# Exploring a minibinder's interface with a cupin protein

The target was a cupin type-2 domain-containing protein from Halobacteria.

Target sequence: MEKLSVDDVESDGMGAADRRGLSEPLNTSDLAINYYHLQPGEGFSGGLHAHMDQEELFFVIDGEATFELPDETVTVGEREAIRFAPGEFQRGSNESDSDLTALALGAPRDSEDVRVPQPCPEGDSDDMRIRFGEGEMTLVCPECGTELEG

Starting binder: RSREEMREMFSEISENFERKIRELREKIKNSDDEDEKEELREKLRRLMRLYAMFQRFREYGFFFV

Predicted complex (target, then binder):
């Protein structure tokens, strides 16, 4: 049994948003859990994306989140939740005038297949998988393996 | 991965993007073949779009769910 306060967890510090990973200090095996504190204009993600191998859920503690989907926009307010099935594209942000605090959860804990809506140049897929390695970020077609390297 | 390891990885990725952009611009500048220049410009546009995507994802850090 592990217990923590979010206030005792350091921000990951990788960007402007206050994001705190709770999975490692809670020693979760099946759940990814992140705490977010977003100022107006900040986002949960850098763009529209989908986790092909993970369901994702956002629970708003305080404030209002805005989720951009391919064909609609959905707002999620205090004590509300939204779930994305594997393969559902979304981009979440704080488009309100007030601070947003929320939990982001994912299962299984790790996601290895993240897609962006970049079409394959050979026409074999409507999306491309993000790959990191050897000092590079590349996009790879999940069907034919064509790479859009940097 | 620790914060320090992630910062080092993202810094290396940024440096490699910037180096490739500089190399492509130099190739375009030094080419006398207009068909070659147009191919290189298209590669440069794609590379710059990918780098812009990386910079946005780096800013928000969501790759590490």
């Amino acid at each position: 049994m592990e217990k923590l306060s979010v206030d005792d967890v350091e921000s990951d510090g990788m960007g402007a948003a206050d994001r705190r990973g709770l999975s490692e200090p809670l020693n979760t095996s099946d759940l990814a859990i992140n705490y977010y504190h977003l100022q107006p204009g900040e986002g949960f993600s850098g763009g529209l994306h989908a986790h092909m191998d993970q369901e994702e859920l956002f629970f708003v503690i305080d404030g209002e989140a805005t989720f951009e989907l391919p064909d609609e926009t959905v707002t999620v307010g205090e004590r509300e939740a939204i779930r994305f099935a594997p393969g559902e594209f979304q981009r979440g942000s704080n488009e309100s005038d007030s601070d947003l605090t929320a939990l982001a959860l994912g299962a299984p804990r790790d996601s290895e297949d993240v897609r962006v809506p970049q079409p394959c140049p050979e026409g074999d897929s409507d999306d491309m998988r993000i790959r990191f390695g050897e000092g590079e970020m590349t996009l790879v077609c999940p069907e034919c393996g064509t790479e859009l390297e940097g | 991965r620790s914060r320090e390891e992630m910062r080092e990885m993202f810094s290396e990725i940024s440096e490699n993007f910037e180096r490739k952009i500089r190399e492509l611009r130099e190739k375009i500048k030094n080419s006398d073949d207009e068909d070659e220049k147009e191919e290189l410009r298209e590669k440069l546009r794609r590379l710059m779009r990918l780098y812009a995507m990386f910079q946005r994802f780096r800013e928000y850090g969501f790759f590490f769910v």

Nothing was measured at the bench; all structures and effects on binding were computed predictions.

## Trial 1: K20L

We begin in the binder's first helix with K20L, which sharply decreased predicted affinity. The lysine had formed a salt bridge with target E136 and a hydrogen bond to the backbone of target G150. A leucine side chain can do neither, which may explain why the variant could not be placed reliably. The starting design remained the parent.

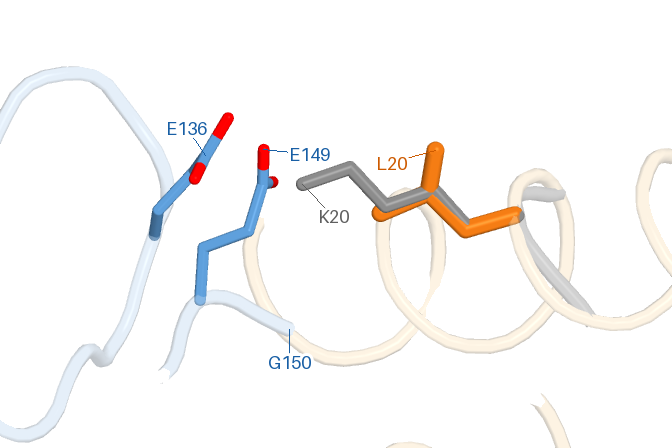
K20L laid onto the parent's pose, with the old side chain gray, the new one orange, and target E136, E149 and G150 blue. Throughout, dashed lines are the polar contacts of just the one model drawn; only those that persist from model to model count as bonds in the text.

## Trial 2: E59D and G61R

Together, E59D and G61R were predicted to be neutral and were not kept. The backbone hydrogen bond from binder position 59 moved from target A16 to M14. The new arginine formed a salt bridge with target D12 but also approached target R19, so attraction and repulsion may have cancelled.

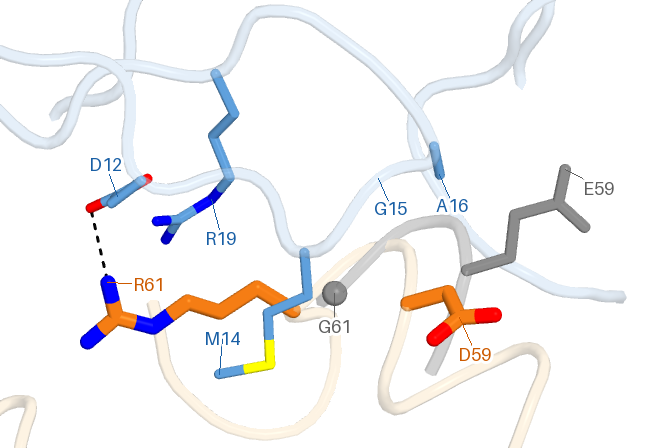
E59D and G61R beside target D12, M14, A16 and R19.

## Trial 3: E12T and R58K

Predicted affinity held steady with E12T and R58K, and the parent stayed. Threonine only grazed target G135, where glutamate had packed, and lysine brushed target M14 much as arginine had. Apparently little was at stake in either exchange.

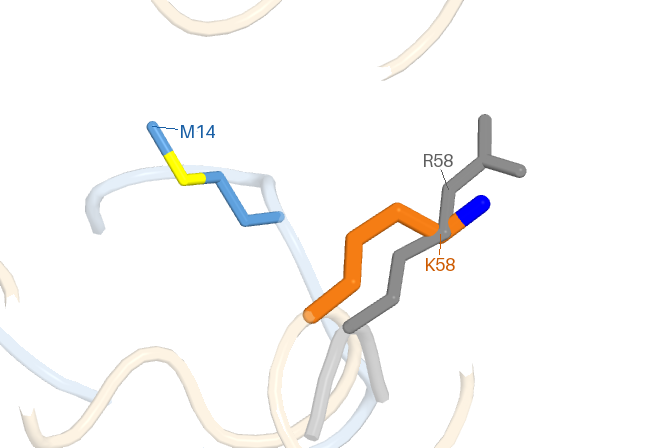
R58K next to target M14.

## Trial 4: R3M and R7H

Near the binder's N-terminus, R3M and R7H were predicted to be neutral, and neither was retained. Methionine gave up a salt bridge with target E10 but still lay against target D12, while histidine settled onto target M14. Either the bridge mattered little or the new packing offset its loss.

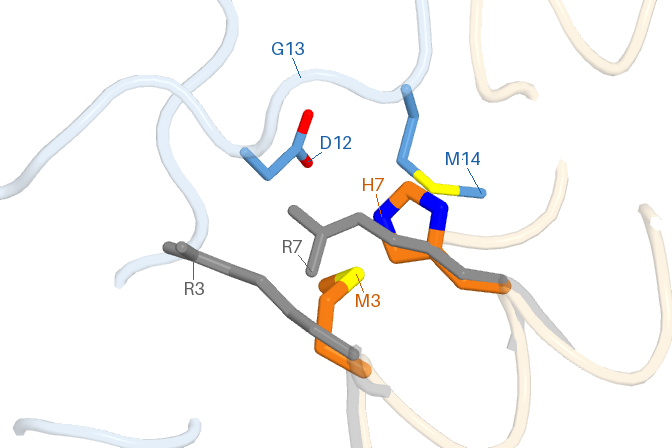
R3M and R7H near target D12, G13 and M14, with the parent laid onto the new pose.

## Trial 5: F54R and R56H

In the second helix, F54R with R56H decreased predicted affinity and was dropped. Binder F54 had rested against target F132 and M137, whereas arginine found no lasting partner. H56 touched target S45 in place of a hydrogen bond to the G46 backbone, and the binder shifted. A charge facing a hydrophobic patch is a likely culprit, though neither mutation was tested alone.

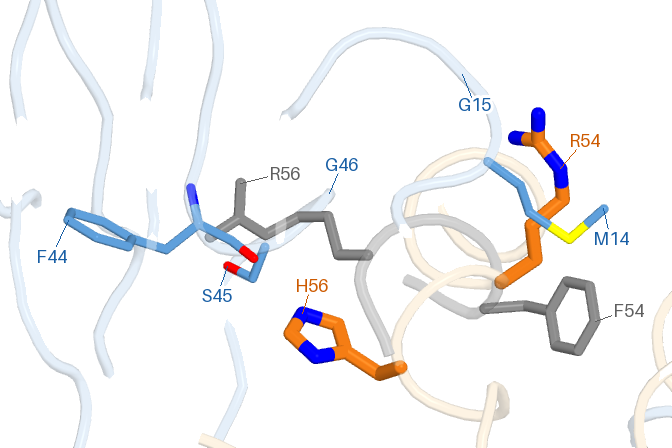
F54R and R56H near target M14, G15, F44, S45 and G46, with the parent laid onto the new pose.

## Trial 6: R7Q and F63Y

R7Q and F63Y left predicted affinity about the same, so the parent stood. Glutamine gained packing against target M14, while the ring at binder position 63 left target I130 and F132 and only skimmed R19 and H51. The gain and the loss may have balanced.

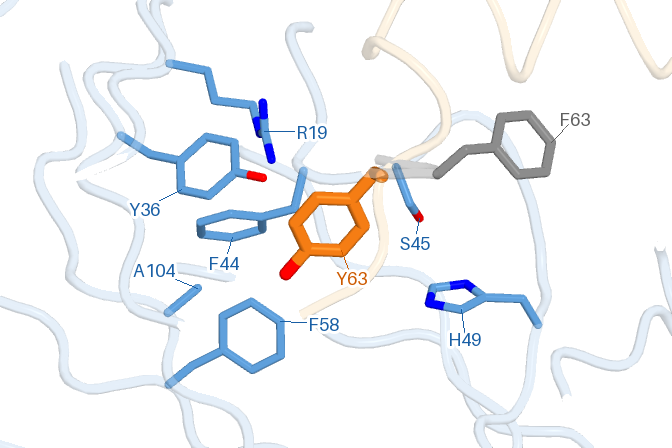
F63Y among target R19, Y36, F44, S45 and H49.

## Trial 7: F57L and Y60W

The pair F57L and Y60W was predicted to be deleterious and was set aside. Leucine met target I130 and M137 instead of G47 and V116. Tryptophan kept target S45 and G46 but lost G43, and binder R56 stopped packing against G46. Glycines leave backbone exposed for flat rings to lie on, and the original rings may simply have fitted this loop better.

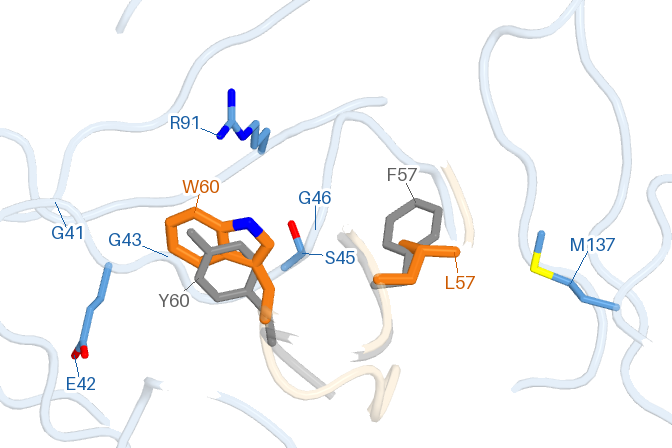
F57L and Y60W with target G43, S45, G46 and M137.

## Trial 8: I13W and E59M

With I13W and E59M, predicted affinity decreased steeply, and the parent was retained. Binder I13 had nestled against target F132, G135 and E136, while E59 had bonded to target A16 through its backbone. Tryptophan may have been too bulky, but with two mutations and no trustworthy structure of the complex, that remains a guess.

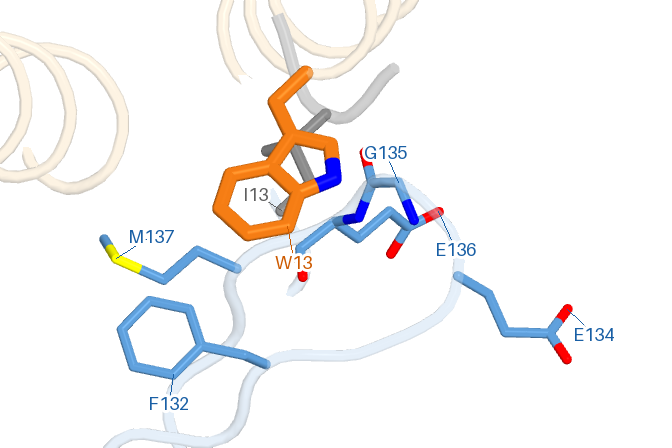
I13W beside target F132, G135, E136 and M137.

## Trial 9: F17V

On its own, F17V was predicted to be strongly deleterious and was discarded. The phenylalanine had reached from the first helix to target M137 and G150; with valine, no dependable binding arrangement emerged. Valine is shorter and less comfortable in a helix, so both packing and local structure may have suffered.

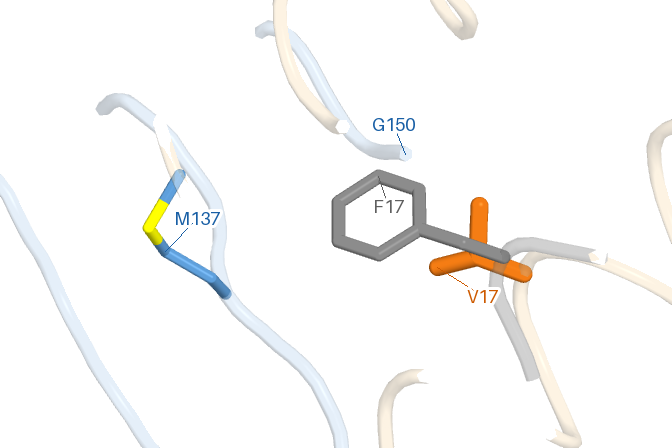
F17V laid onto the parent's pose, near target M137 and G150.

## Trial 10: R58H

R58H increased predicted affinity and gave us a new parent. Arginine had only brushed target M14 and G15, whereas histidine packed against M14, plausibly because a compact ring suits methionine's flexible side chain.

Notice that other contacts moved too. Binder R3 gained a salt bridge with target D12, and binder Y60 and F62 reached target A16 and H51, respectively. Meanwhile, binder F10 left target M14, and binder L50 left target E149.

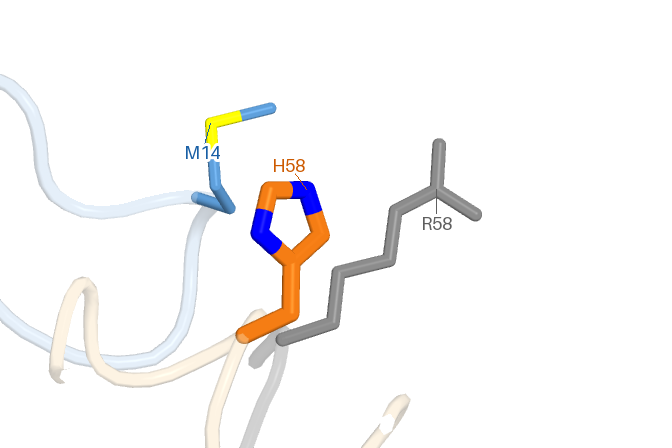
R58H beside target M14.

## Trial 11: H58W

What about a larger ring there? H58W decreased predicted affinity, so histidine stayed. Tryptophan still lay against target M14, but the binder lost its R3 salt bridge, along with the contacts of F62 with target S45 and F63 with target M137. The extra bulk may have unsettled the surrounding interface.

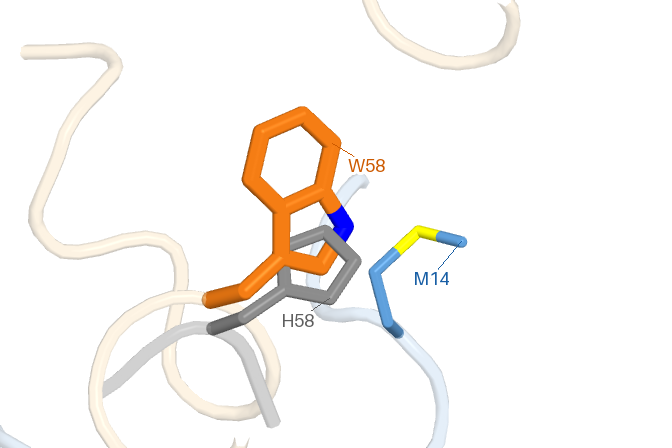
H58W beside target M14.

## Trial 12: R3P

R3P was predicted to be deleterious and went no further. The salt bridge with target D12 disappeared and proline scarcely reached target E24, although binder R7 gained packing on target M14. Recall that methionine was tolerated here alongside R7H in the earlier parent. The cost may therefore reflect proline's constrained backbone as well as the lost charge.

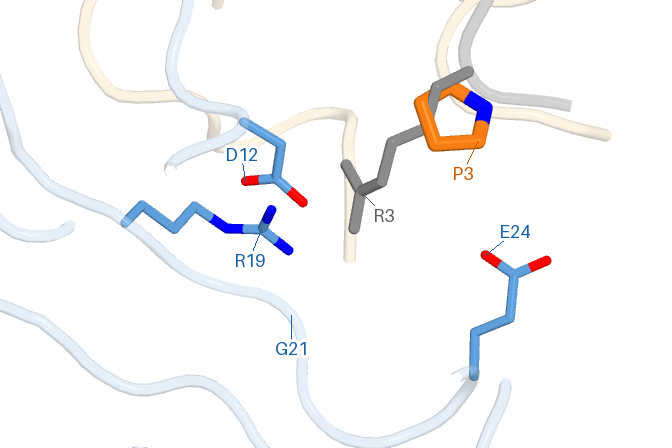
R3P with target D12, R19, G21 and E24.

## Trial 13: L50W

L50W brought a large decrease in predicted affinity and was rejected. Leucine had sat against target M137 and L139; tryptophan kept L139 but traded M137 for Q118 and L148. Farther along, binder E59 lost its backbone hydrogen bond, and binder Y60 and F63 lost target E42 and I130, respectively. The large ring probably could not fit without disturbing how the helix sat.

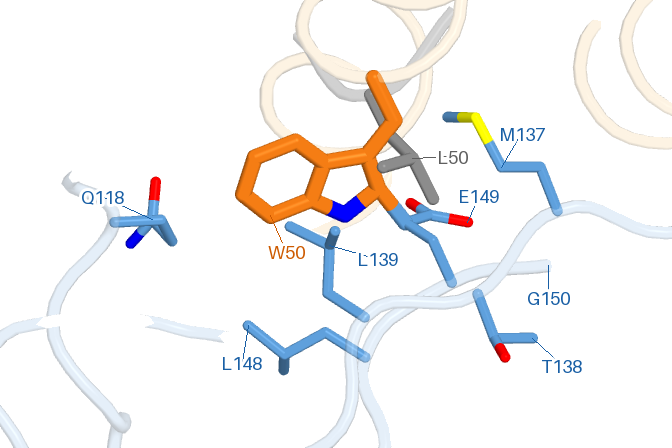
L50W among target Q118, M137, L139 and L148.

## Trial 14: R46N and L47A

In combination, R46N and L47A were predicted to be beneficial, and both were carried forward. Arginine had lacked a steady partner, but asparagine packed against target E149 and hydrogen-bonded to its backbone. Alanine still touched target G150, now joined by binder K43. Elsewhere, binder E59 gained packing on target A16, and binder L50 lost target M137. Shorter side chains may have accommodated the target's C-terminal tail better, though we cannot credit either separately.

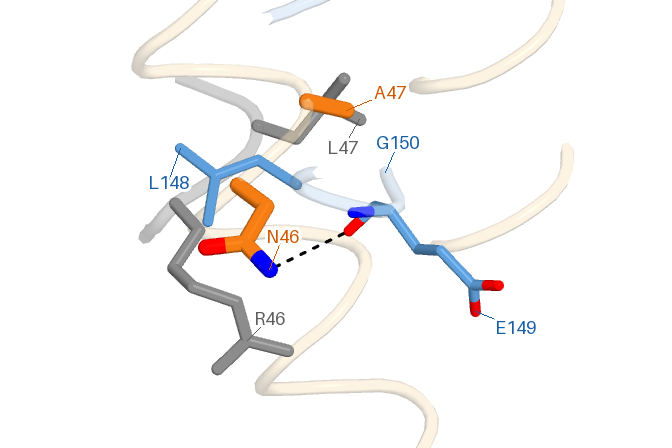
R46N and L47A beside target L148, E149 and G150.

## Trial 15: R49L and V65N

R49L with V65N increased predicted affinity, and this variant became the parent. Leucine, like arginine before it, only grazed target Q118 and L148. Asparagine kept a faint contact with target D110 and added an equally faint one with R19. These contacts do not explain the gain.

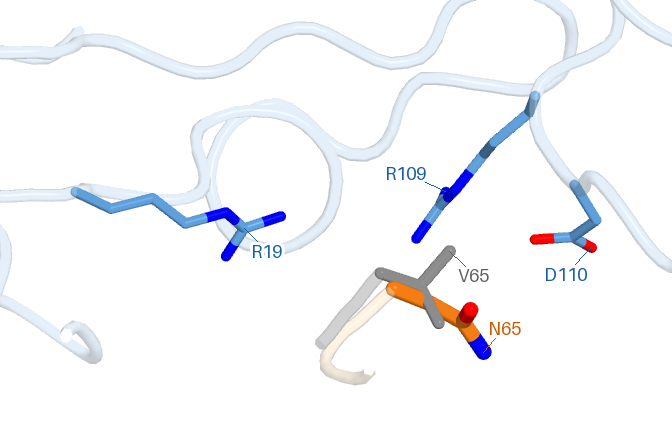
V65N near target R19, R109 and D110.

## Trial 16: F57Y and F62L

F57Y and F62L together were predicted to be deleterious, leaving the parent in place. Tyrosine added a hydrogen bond to the backbone of target L48 but lost target H49. Binder F62 had covered target S45, H49, H51 and V114, of which leucine kept only H49. Binder F63 also lost target M137, and binder F64 moved from target D12 to M14. The lost aromatic packing may have outweighed the new bond.

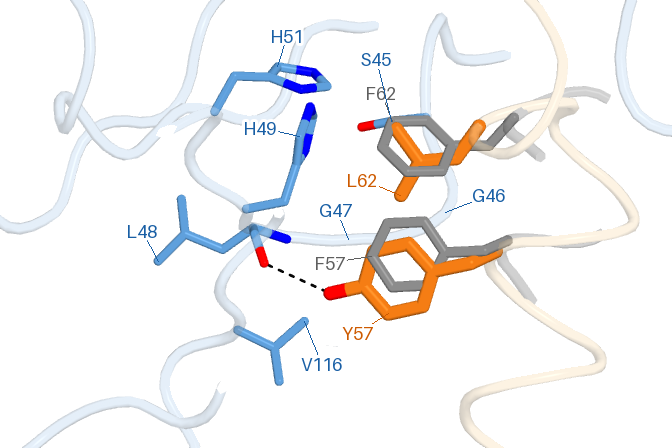
F57Y and F62L among target S45, G46, G47, L48, H49, H51 and V116.

## What this target wants from a binder

The best design came from trial 15 and carried R46N, L47A, R49L, R58H and V65N. Its interface was confidently modelled, and its predicted affinity was far above that of the start.

Final binder: RSREEMREMFSEISENFERKIRELREKIKNSDDEDEKEELREKLRNAMLLYAMFQRFHEYGFFFN

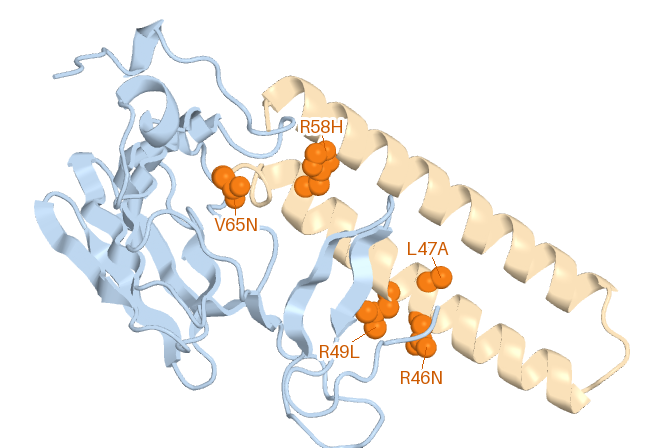
The final complex, with the target pale blue, the binder pale orange and the mutated side chains as orange spheres.

So what should we take away? The predictions favored a hydrophobic core, with binder I13, F17, L50, M53, F54 and F63 covering the target strands around F132, M137 and L139. Beside it, they favored the aromatic rings of binder F57, Y60 and F62 along the target's glycine-rich loop and nearby histidines.

At the edges, they preferred histidine at binder position 58 against target M14, and the short pair N46 and A47 against the target's tail. Binder N16, N46 and E59 supplied hydrogen bonds to target backbone. Lysine was strongly preferred over leucine at position 20, although its early contacts were absent from the final interface. L49 and N65 helped as a pair, for reasons that remained unclear.

The predictions argued against shrinking binder F17 to valine, against tryptophan at 50 or 58, and against proline at 3. Less certainly, because these mutations came in pairs, they also disfavored extra bulk at 13, a positive charge at 54, and leucine in place of the rings at 57 and 62.